User: The target is an archaeal lipid A 3-O-deacylase: MRKGNIYGKIPKKLPKELFNTIISGNKIKIERIVSKKHKSPKGYWYDQNENEFVMILKGNAELTFIVNKKFKKLKMRKGNYVNIPSHLKHRVDKTSKETVWLAIFY

The starting binder is a nanobody: QVQLQESGGGLVQAGGSLRLSCAASEHTSSIKAVGWFRQAPGKEREFVAAINLIGGSTYYADSVKGRFTISRDNAKRTQYLQMSSLKPEDTAVYYCAAARFSHRLLYDNAYDYWGQGTQVTVSS

In silico complex, binder last:
């Protein structure tokens, strides 16, 4: 049995985003992500094989997607979620002083 | 269990080229992405390049864009890092890595398997 608190054990200073694996199975990965004003490096676009369900549990963020060769922005706050289909290019352009995310890769 | 072994490191003059190779064991069917990282003395390990084996998307650190090329030969189960226009600041131990998931390939904790490392030294 594995248990924990999604808000627990967050360091005050994070030089880079904190990624914690909660579950790592054969076909699914569940992570907590903690951002403290971190954002994707300039010019980098994520293009992953997995679908990604991601939800904001604390704070806020701004995601940018490339859809039909155009940039589409999505502002997210606590309780907001998005399912990012496989190979949909995306990046994180903004996070708050403490943003806690739950991400599921499937 | 996937085992990774780098080769091709060595000493080269600034402006020169090297090709690093990373061979994987036969049991690699679960691998979806491969990458290269490097660590200079006294520094943290940093991302260099990655390739998503599904679709072929590549990623490069800003410091190596235009000079390094990652590639994969699936028949040989080998990934390569072609390094050109080498600079003294490229001196580091280079590690190859492989991942079962292709998210967050810029980050070392996305990778499940790691090689032992090969030294690259670029003299001025």
């Amino acid at each position: 049995m594995r248990k924990g608190n999604i808000y627990g054990k967050i360091p005050k200073k994070l030089p880079k985003e904190l990624f914690n694996t909660i579950i790592s199975g054969n076909k699914i990965k569940i992570e907590r992500i903690v951002s403290k004003k971190h954002k994707s490096p300039k010019g980098y676009w994520y293009d992953q094989n997995e679908n990604e369900f991601v939800m904001i549990l604390k704070g806020n963020a701004e995601l940018t997607f490339i859809v039909n060769k155009k940039f589409k922005k999505l502002k997210m706050r606590k309780g907001n979620y998005v399912n990012i289909p496989s190979h949909l290019k995306h990046r994180v352009d903004k996070t708050s002083k403490e943003t806690v995310w739950l991400a599921i890769f499937y | 269990q996937v085992q990774l072994q780098e080769s091709g490191g060595g000493l080269v003059q600034a402006g020169g080229s090297l090709r690093l190779s990373c061979a994987a064991s036969e049991h690699t069917s679960s691998i979806k992405a491969v990458g290269w990282f490097r660590q200079a003395p006294g520094k943290e390990r940093e991302f260099v390049a990655a390739i998503n084996l599904i679709g072929g998307s590549t990623y490069y650190a800003d410091s190596v864009k235009g000079r390094f090329t990652i590639s994969r030969d699936n028949a040989k189960r080998t990934q390569y890092l072609q390094m050109s226009s080498l600079k003294p600041e490229d001196t580091a131990v280079y590690y190859c890595a492989a991942a079962r998931f292709s998210h967050r390939l810029l980050y070392d904790n996305a990778y499940d398997y790691w090689g032992q490392g090969t030294q690259v030294t670029v003299s001025s």

Where does it sit?

Advisor: Its CDR3 covers target strand residues F19, S24, K29, E31 and F105 and nearby loops, while CDR2 meets the target's Y44–N49 loop stretch. Numbering is sequential along each chain. All structures and binding effects here, however plausible, are computed rather than measured. Each mutant is built on and compared with the working design, the best so far.

User: What does N52D/S102Y do? In CDR2, N52 hydrogen-bonds to target D47 and N49; in CDR3, S102 bonds to target N49 and E50.

Advisor: It is predicted to impair binding greatly and is dropped. No reliable pose emerges. Aspartate may be repelled by this acidic loop, or tyrosine may be too bulky.

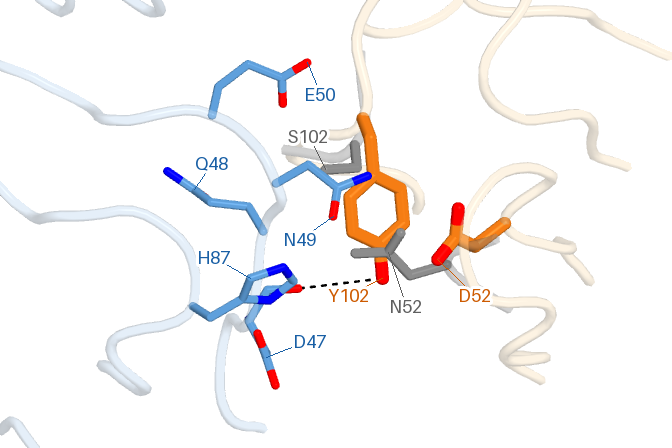
N52D/S102Y near target D47, N49 and E50, with old side chains gray, new ones orange and target residues blue. Throughout, dashed lines are the polar contacts of just the one model drawn; the text follows the consensus of the predictions, so the two can differ.

User: And F101L/N109Q, in CDR3? F101 rests against target K27, I28, K29 and E50, while N109 grazes target F19.

Advisor: This is expected to be a weaker binder, so the start stays. L101 loses target K27 and I28, and binder R100 loses target S24. Those losses may outweigh Q109 packing against target F19 and binder D108 pairing with target K16.

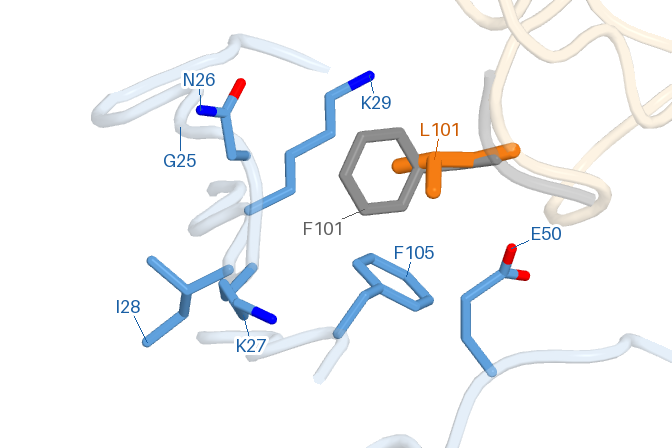
F101L beside target K27, I28, K29 and E50.

User: What about I54S? This CDR2 isoleucine leans on target N49.

Advisor: Predicted binding is essentially unchanged, and I54 stays. Serine hardly reaches target N49, and binder S102 loses one bond to that residue, suggesting that neither contact contributes much.

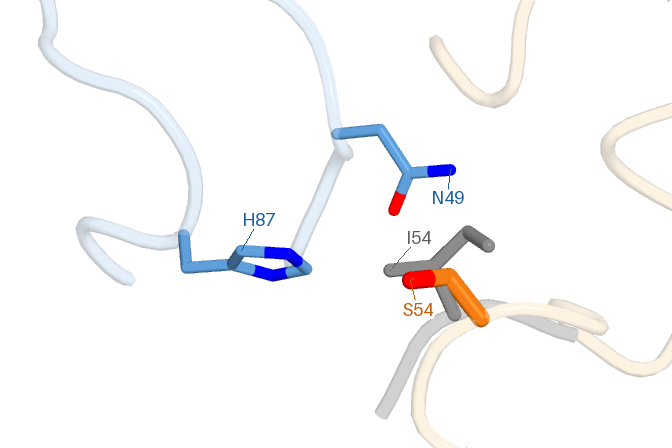
I54S near target N49 and H87.

User: How does Y59R/S102T fare? In CDR2, Y59 lies against target Y44 and bonds to the D47 backbone; S102 bonds to target N49 and E50.

Advisor: It is predicted to improve binding and becomes the working design. R59 keeps target Y44 and bonds to the W45 backbone instead. T102 bonds to both target residues and packs against N49, while binder N109 settles onto target F19. Threonine's extra methyl may tighten the fit, though either mutation could be responsible.

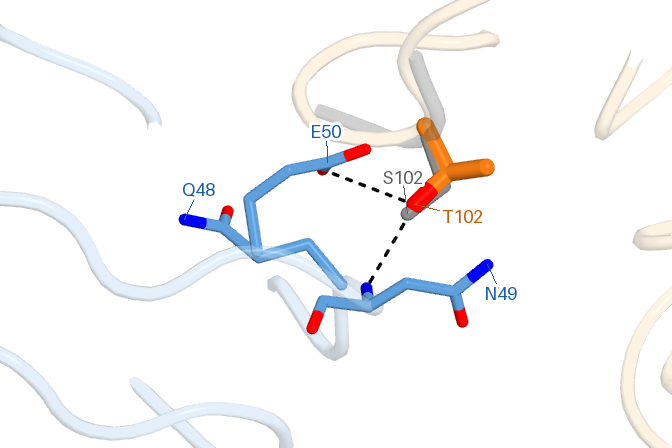
S102T beside target Q48, N49 and E50.

User: What of F101M/D112S? F101 covers target K27–K29 and E50; D112, in CDR3, skims target S24.

Advisor: A weaker binder is expected, and neither mutation is kept. M101 trades target K27 for F105, S112 has no lasting contact, and binder H103 gains a bond to target K29 but loses packing against E31. A flexible chain may replace the flat ring poorly.

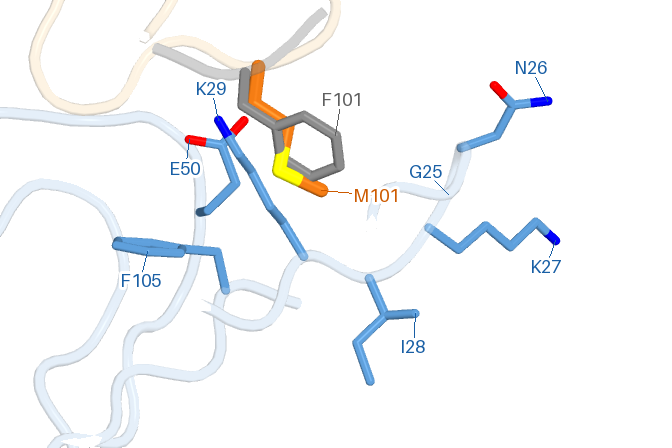
F101M among target K27, I28, K29, E50 and F105.

User: And T102S/N109S/A110K, all in CDR3? T102 holds target N49 and E50, N109 contacts target F19, and A110 brushes target K29.

Advisor: Together they are predicted to impair binding and are discarded. S102 keeps its partners, but S109 largely leaves target F19. K110 reaches target F19 and pairs with E31, while binder R104 switches its salt bridge from target E31 to E17. The lysine may merely displace a useful interaction.

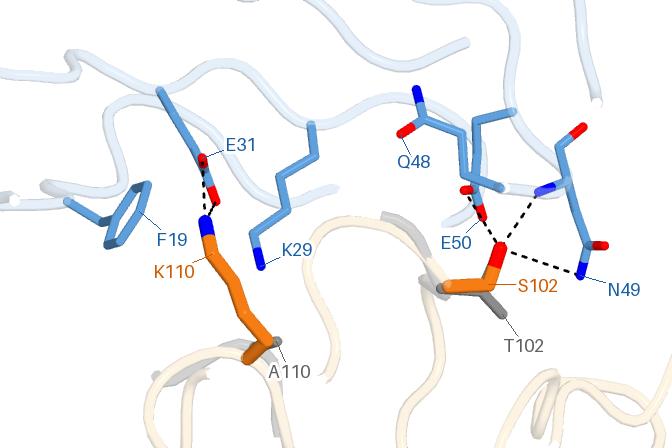
T102S and A110K with target F19, E31, N49 and E50.

User: What happens with I54K/L106I/Y107W? I54 touches target N49; in CDR3, L106 touches target Y44 and Y107 target F19.

Advisor: This mutant is expected to be a stronger binder and becomes the working design. K54 and I106 keep the same partners. W107 moves onto target P41, Y44 and Y46, and binder N109 loses its packing against target F19. That proline and tyrosine patch plausibly suits a broad indole ring, although tryptophan's contribution is not isolated.

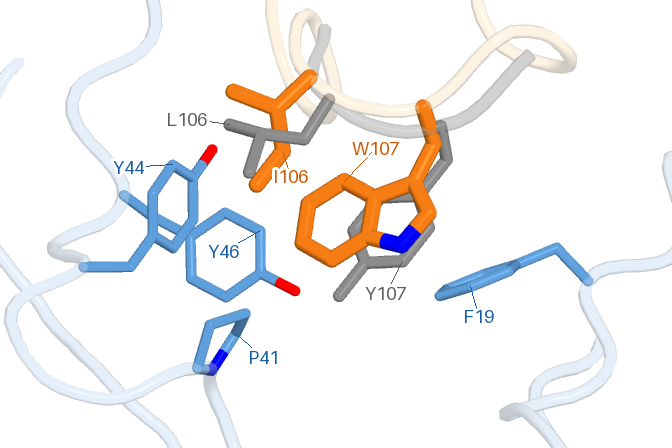
L106I/Y107W with target F19, P41, Y44 and Y46.

User: How about N52D/K54A/T102D? All three existing residues contact target N49, and T102 also bonds to target E50.

Advisor: It is expected to be a far weaker binder and is set aside. Its placement is too uncertain to assign contacts, but two new carboxylates near target D47 and E50 could cause repulsion.

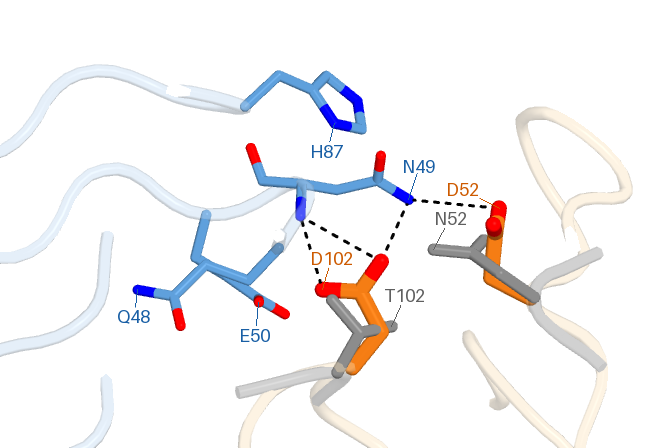
N52D and T102D near target Q48, N49 and E50.

User: What does A110G do? A110 now has no consistent target contact.

Advisor: It is predicted to improve binding and joins the working design. Glycine has no consistent contact either, so contacts do not explain the gain. It might let CDR3 bend more comfortably.

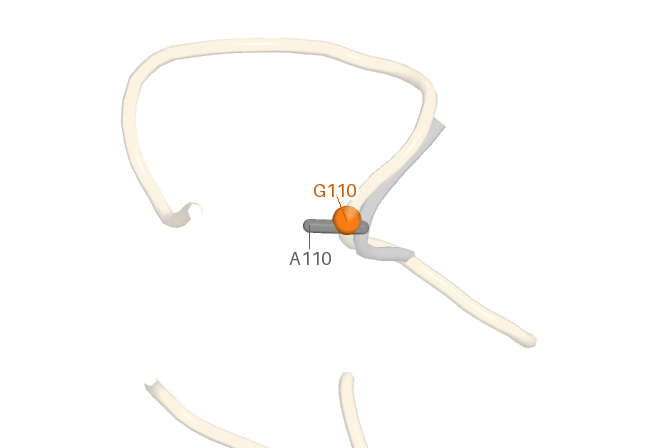
A110G, with no target residue close enough to show.

User: And R100E/T102H/H103N, in CDR3? R100 bonds to target S24 and G25, and T102 to target N49 and E50. H103 sits against target K29, Q48 and F105 and bonds to E31.

Advisor: These are predicted to impair binding severely and are not kept. There is no dependable pose. Charge reversal, crowding at 102 or losing the ring at 103 could each contribute.

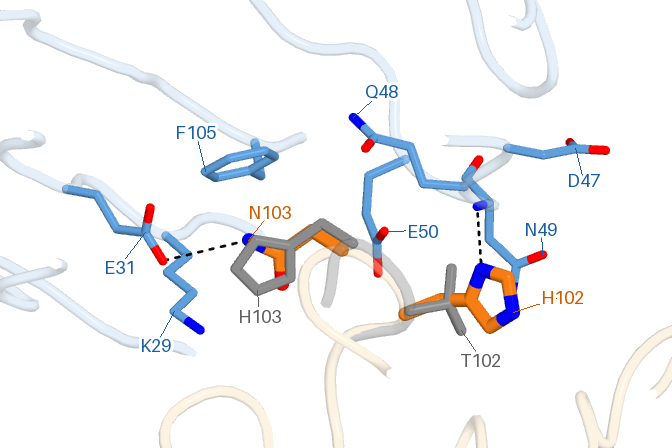
T102H/H103N near target K29, E31, N49, E50 and F105.

User: What about T102S/H103Y? T102 grips target N49 and E50, while H103 meets target K29, E31, Q48 and F105.

Advisor: A much weaker binder is expected, so the working design stands. Both new residues keep those partners, but binder F101 loses target K27 and F105. The larger tyrosine may push its neighbor aside, though serine could share the blame.

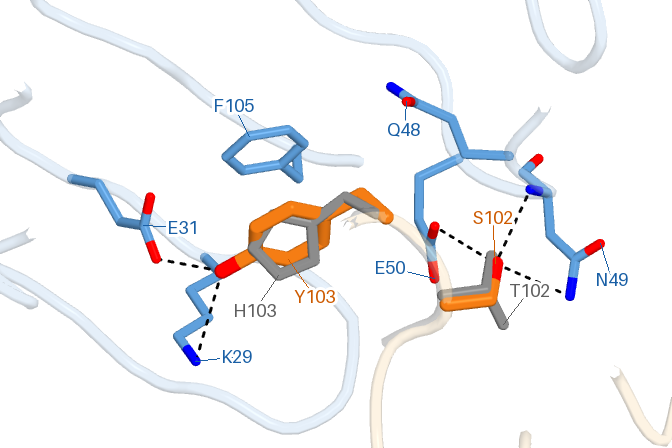
T102S/H103Y beside target K29, E31, N49, E50 and F105.

User: How does F101L/T102N/R104T do? F101 covers target K27–K29, E50 and F105; T102 bonds to target N49 and E50. R104, also in CDR3, lies on target F19 and pairs with E31, close to the like-charged K29.

Advisor: The combination is predicted to impair binding sharply and is dropped. No convincing pose is found, perhaps because ring packing, hydrogen bonds and a salt bridge are disturbed together.

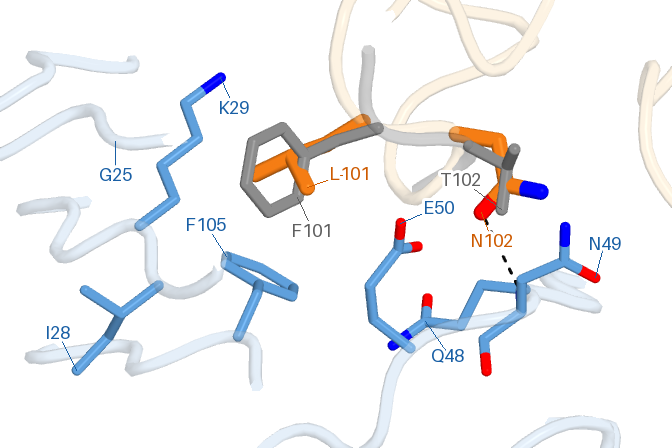
F101L/T102N near target I28, K29, N49, E50 and F105.

User: And R104G alone, replacing the arginine that meets target F19 and E31?

Advisor: It is expected to be a weaker binder, so R104 stays. Glycine makes no stable contact, although binder F101 gains target G25 and binder N109 regains target F19. Arginine's packing and salt bridge apparently outweigh any repulsion from target K29.

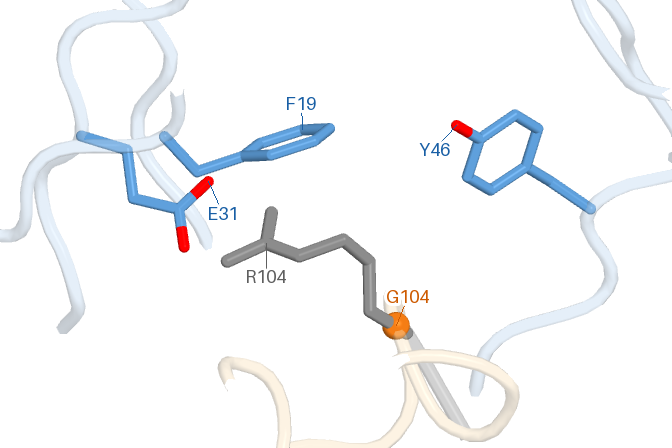
R104G with target F19, E31 and Y46.

User: What of T102L/R104P? T102 engages target N49 and E50, and R104 target F19 and E31.

Advisor: This pair is predicted to impair binding greatly and is discarded. The pose is unresolved. Leucine lacks the bonding hydroxyl, while proline removes the charge and may distort the loop.

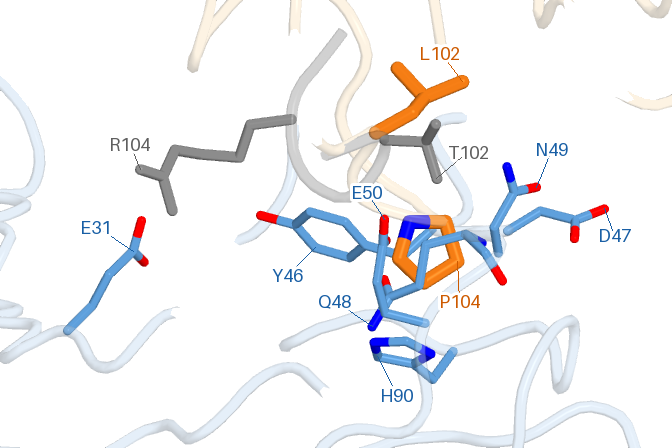
T102L/R104P laid onto the working design's pose, near target E31, Y46, N49 and E50.

User: How about R100T/T102N? R100 bonds to target S24 and the G25 backbone, and T102 to target N49 and E50.

Advisor: It is expected to be a far weaker binder and is not adopted. T100 loses both bonds and only grazes target E50. N102 holds target N49 but keeps just its backbone bond to target E50, and binder K54 leaves target N49. New contacts elsewhere with target F19 and Y46 apparently cannot compensate.

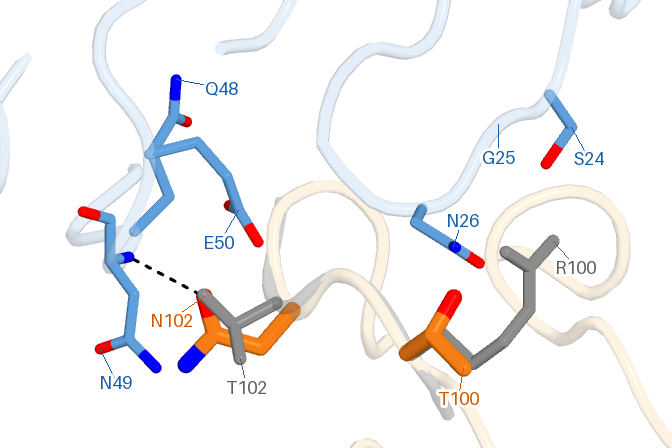
R100T/T102N with target S24, G25, N49 and E50.

User: And T102S by itself? T102 packs against target N49 and bonds to its backbone and to target E50.

Advisor: Serine is predicted to impair binding, so threonine stays. S102 keeps those contacts and even adds a bond to target N49, so contacts do not explain the loss. Threonine's branching may hold the loop in a favorable shape.

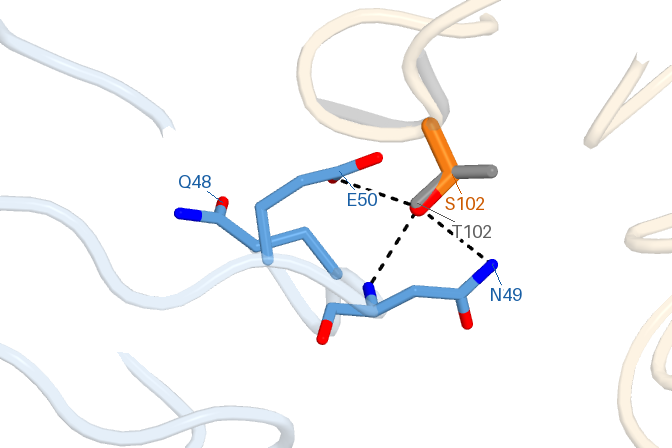
T102S beside target Q48, N49 and E50.

User: Which design comes out best?

Advisor: The one carrying I54K/Y59R/S102T/L106I/Y107W/A110G, which is expected to be a much stronger binder than the start: QVQLQESGGGLVQAGGSLRLSCAASEHTSSIKAVGWFRQAPGKEREFVAAINLKGGSTRYADSVKGRFTISRDNAKRTQYLQMSSLKPEDTAVYYCAAARFTHRLIWDNGYDYWGQGTQVTVSS

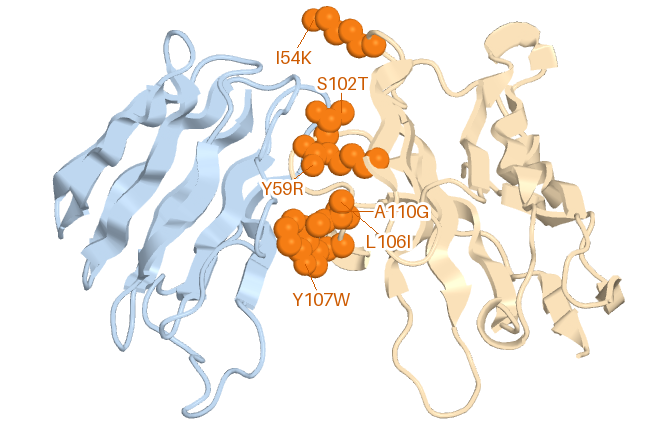
The final complex, with the target pale blue, the binder pale orange and side chains that differ from the start as orange spheres.

User: What does this target want from a binder?

Advisor: The predictions favor an interface carried by binder positions 100–104. Arginine at 100 bonds to target S24 and G25, and phenylalanine at 101 covers target K27–K29. At 102, small, branched, hydroxyl-bearing threonine fits target N49 and E50. Histidine at 103 and arginine at 104 both engage target E31, with the arginine also resting on target F19.

Around that core, they favor tryptophan at 107 on target P41, Y44 and Y46, arginine at 59 and isoleucine at 106 against target Y44, neutral asparagine at 52 beside target N49, and glycine at 110. Position 54 appears tolerant. Only the preferences for T102, R104 and G110 rest on single mutations.

They argue against acidic residues at 52 or 102, larger side chains at 102, leucine or methionine at 101, and replacing R100, H103 or R104. Extra contacts alone do not ensure stronger predicted binding.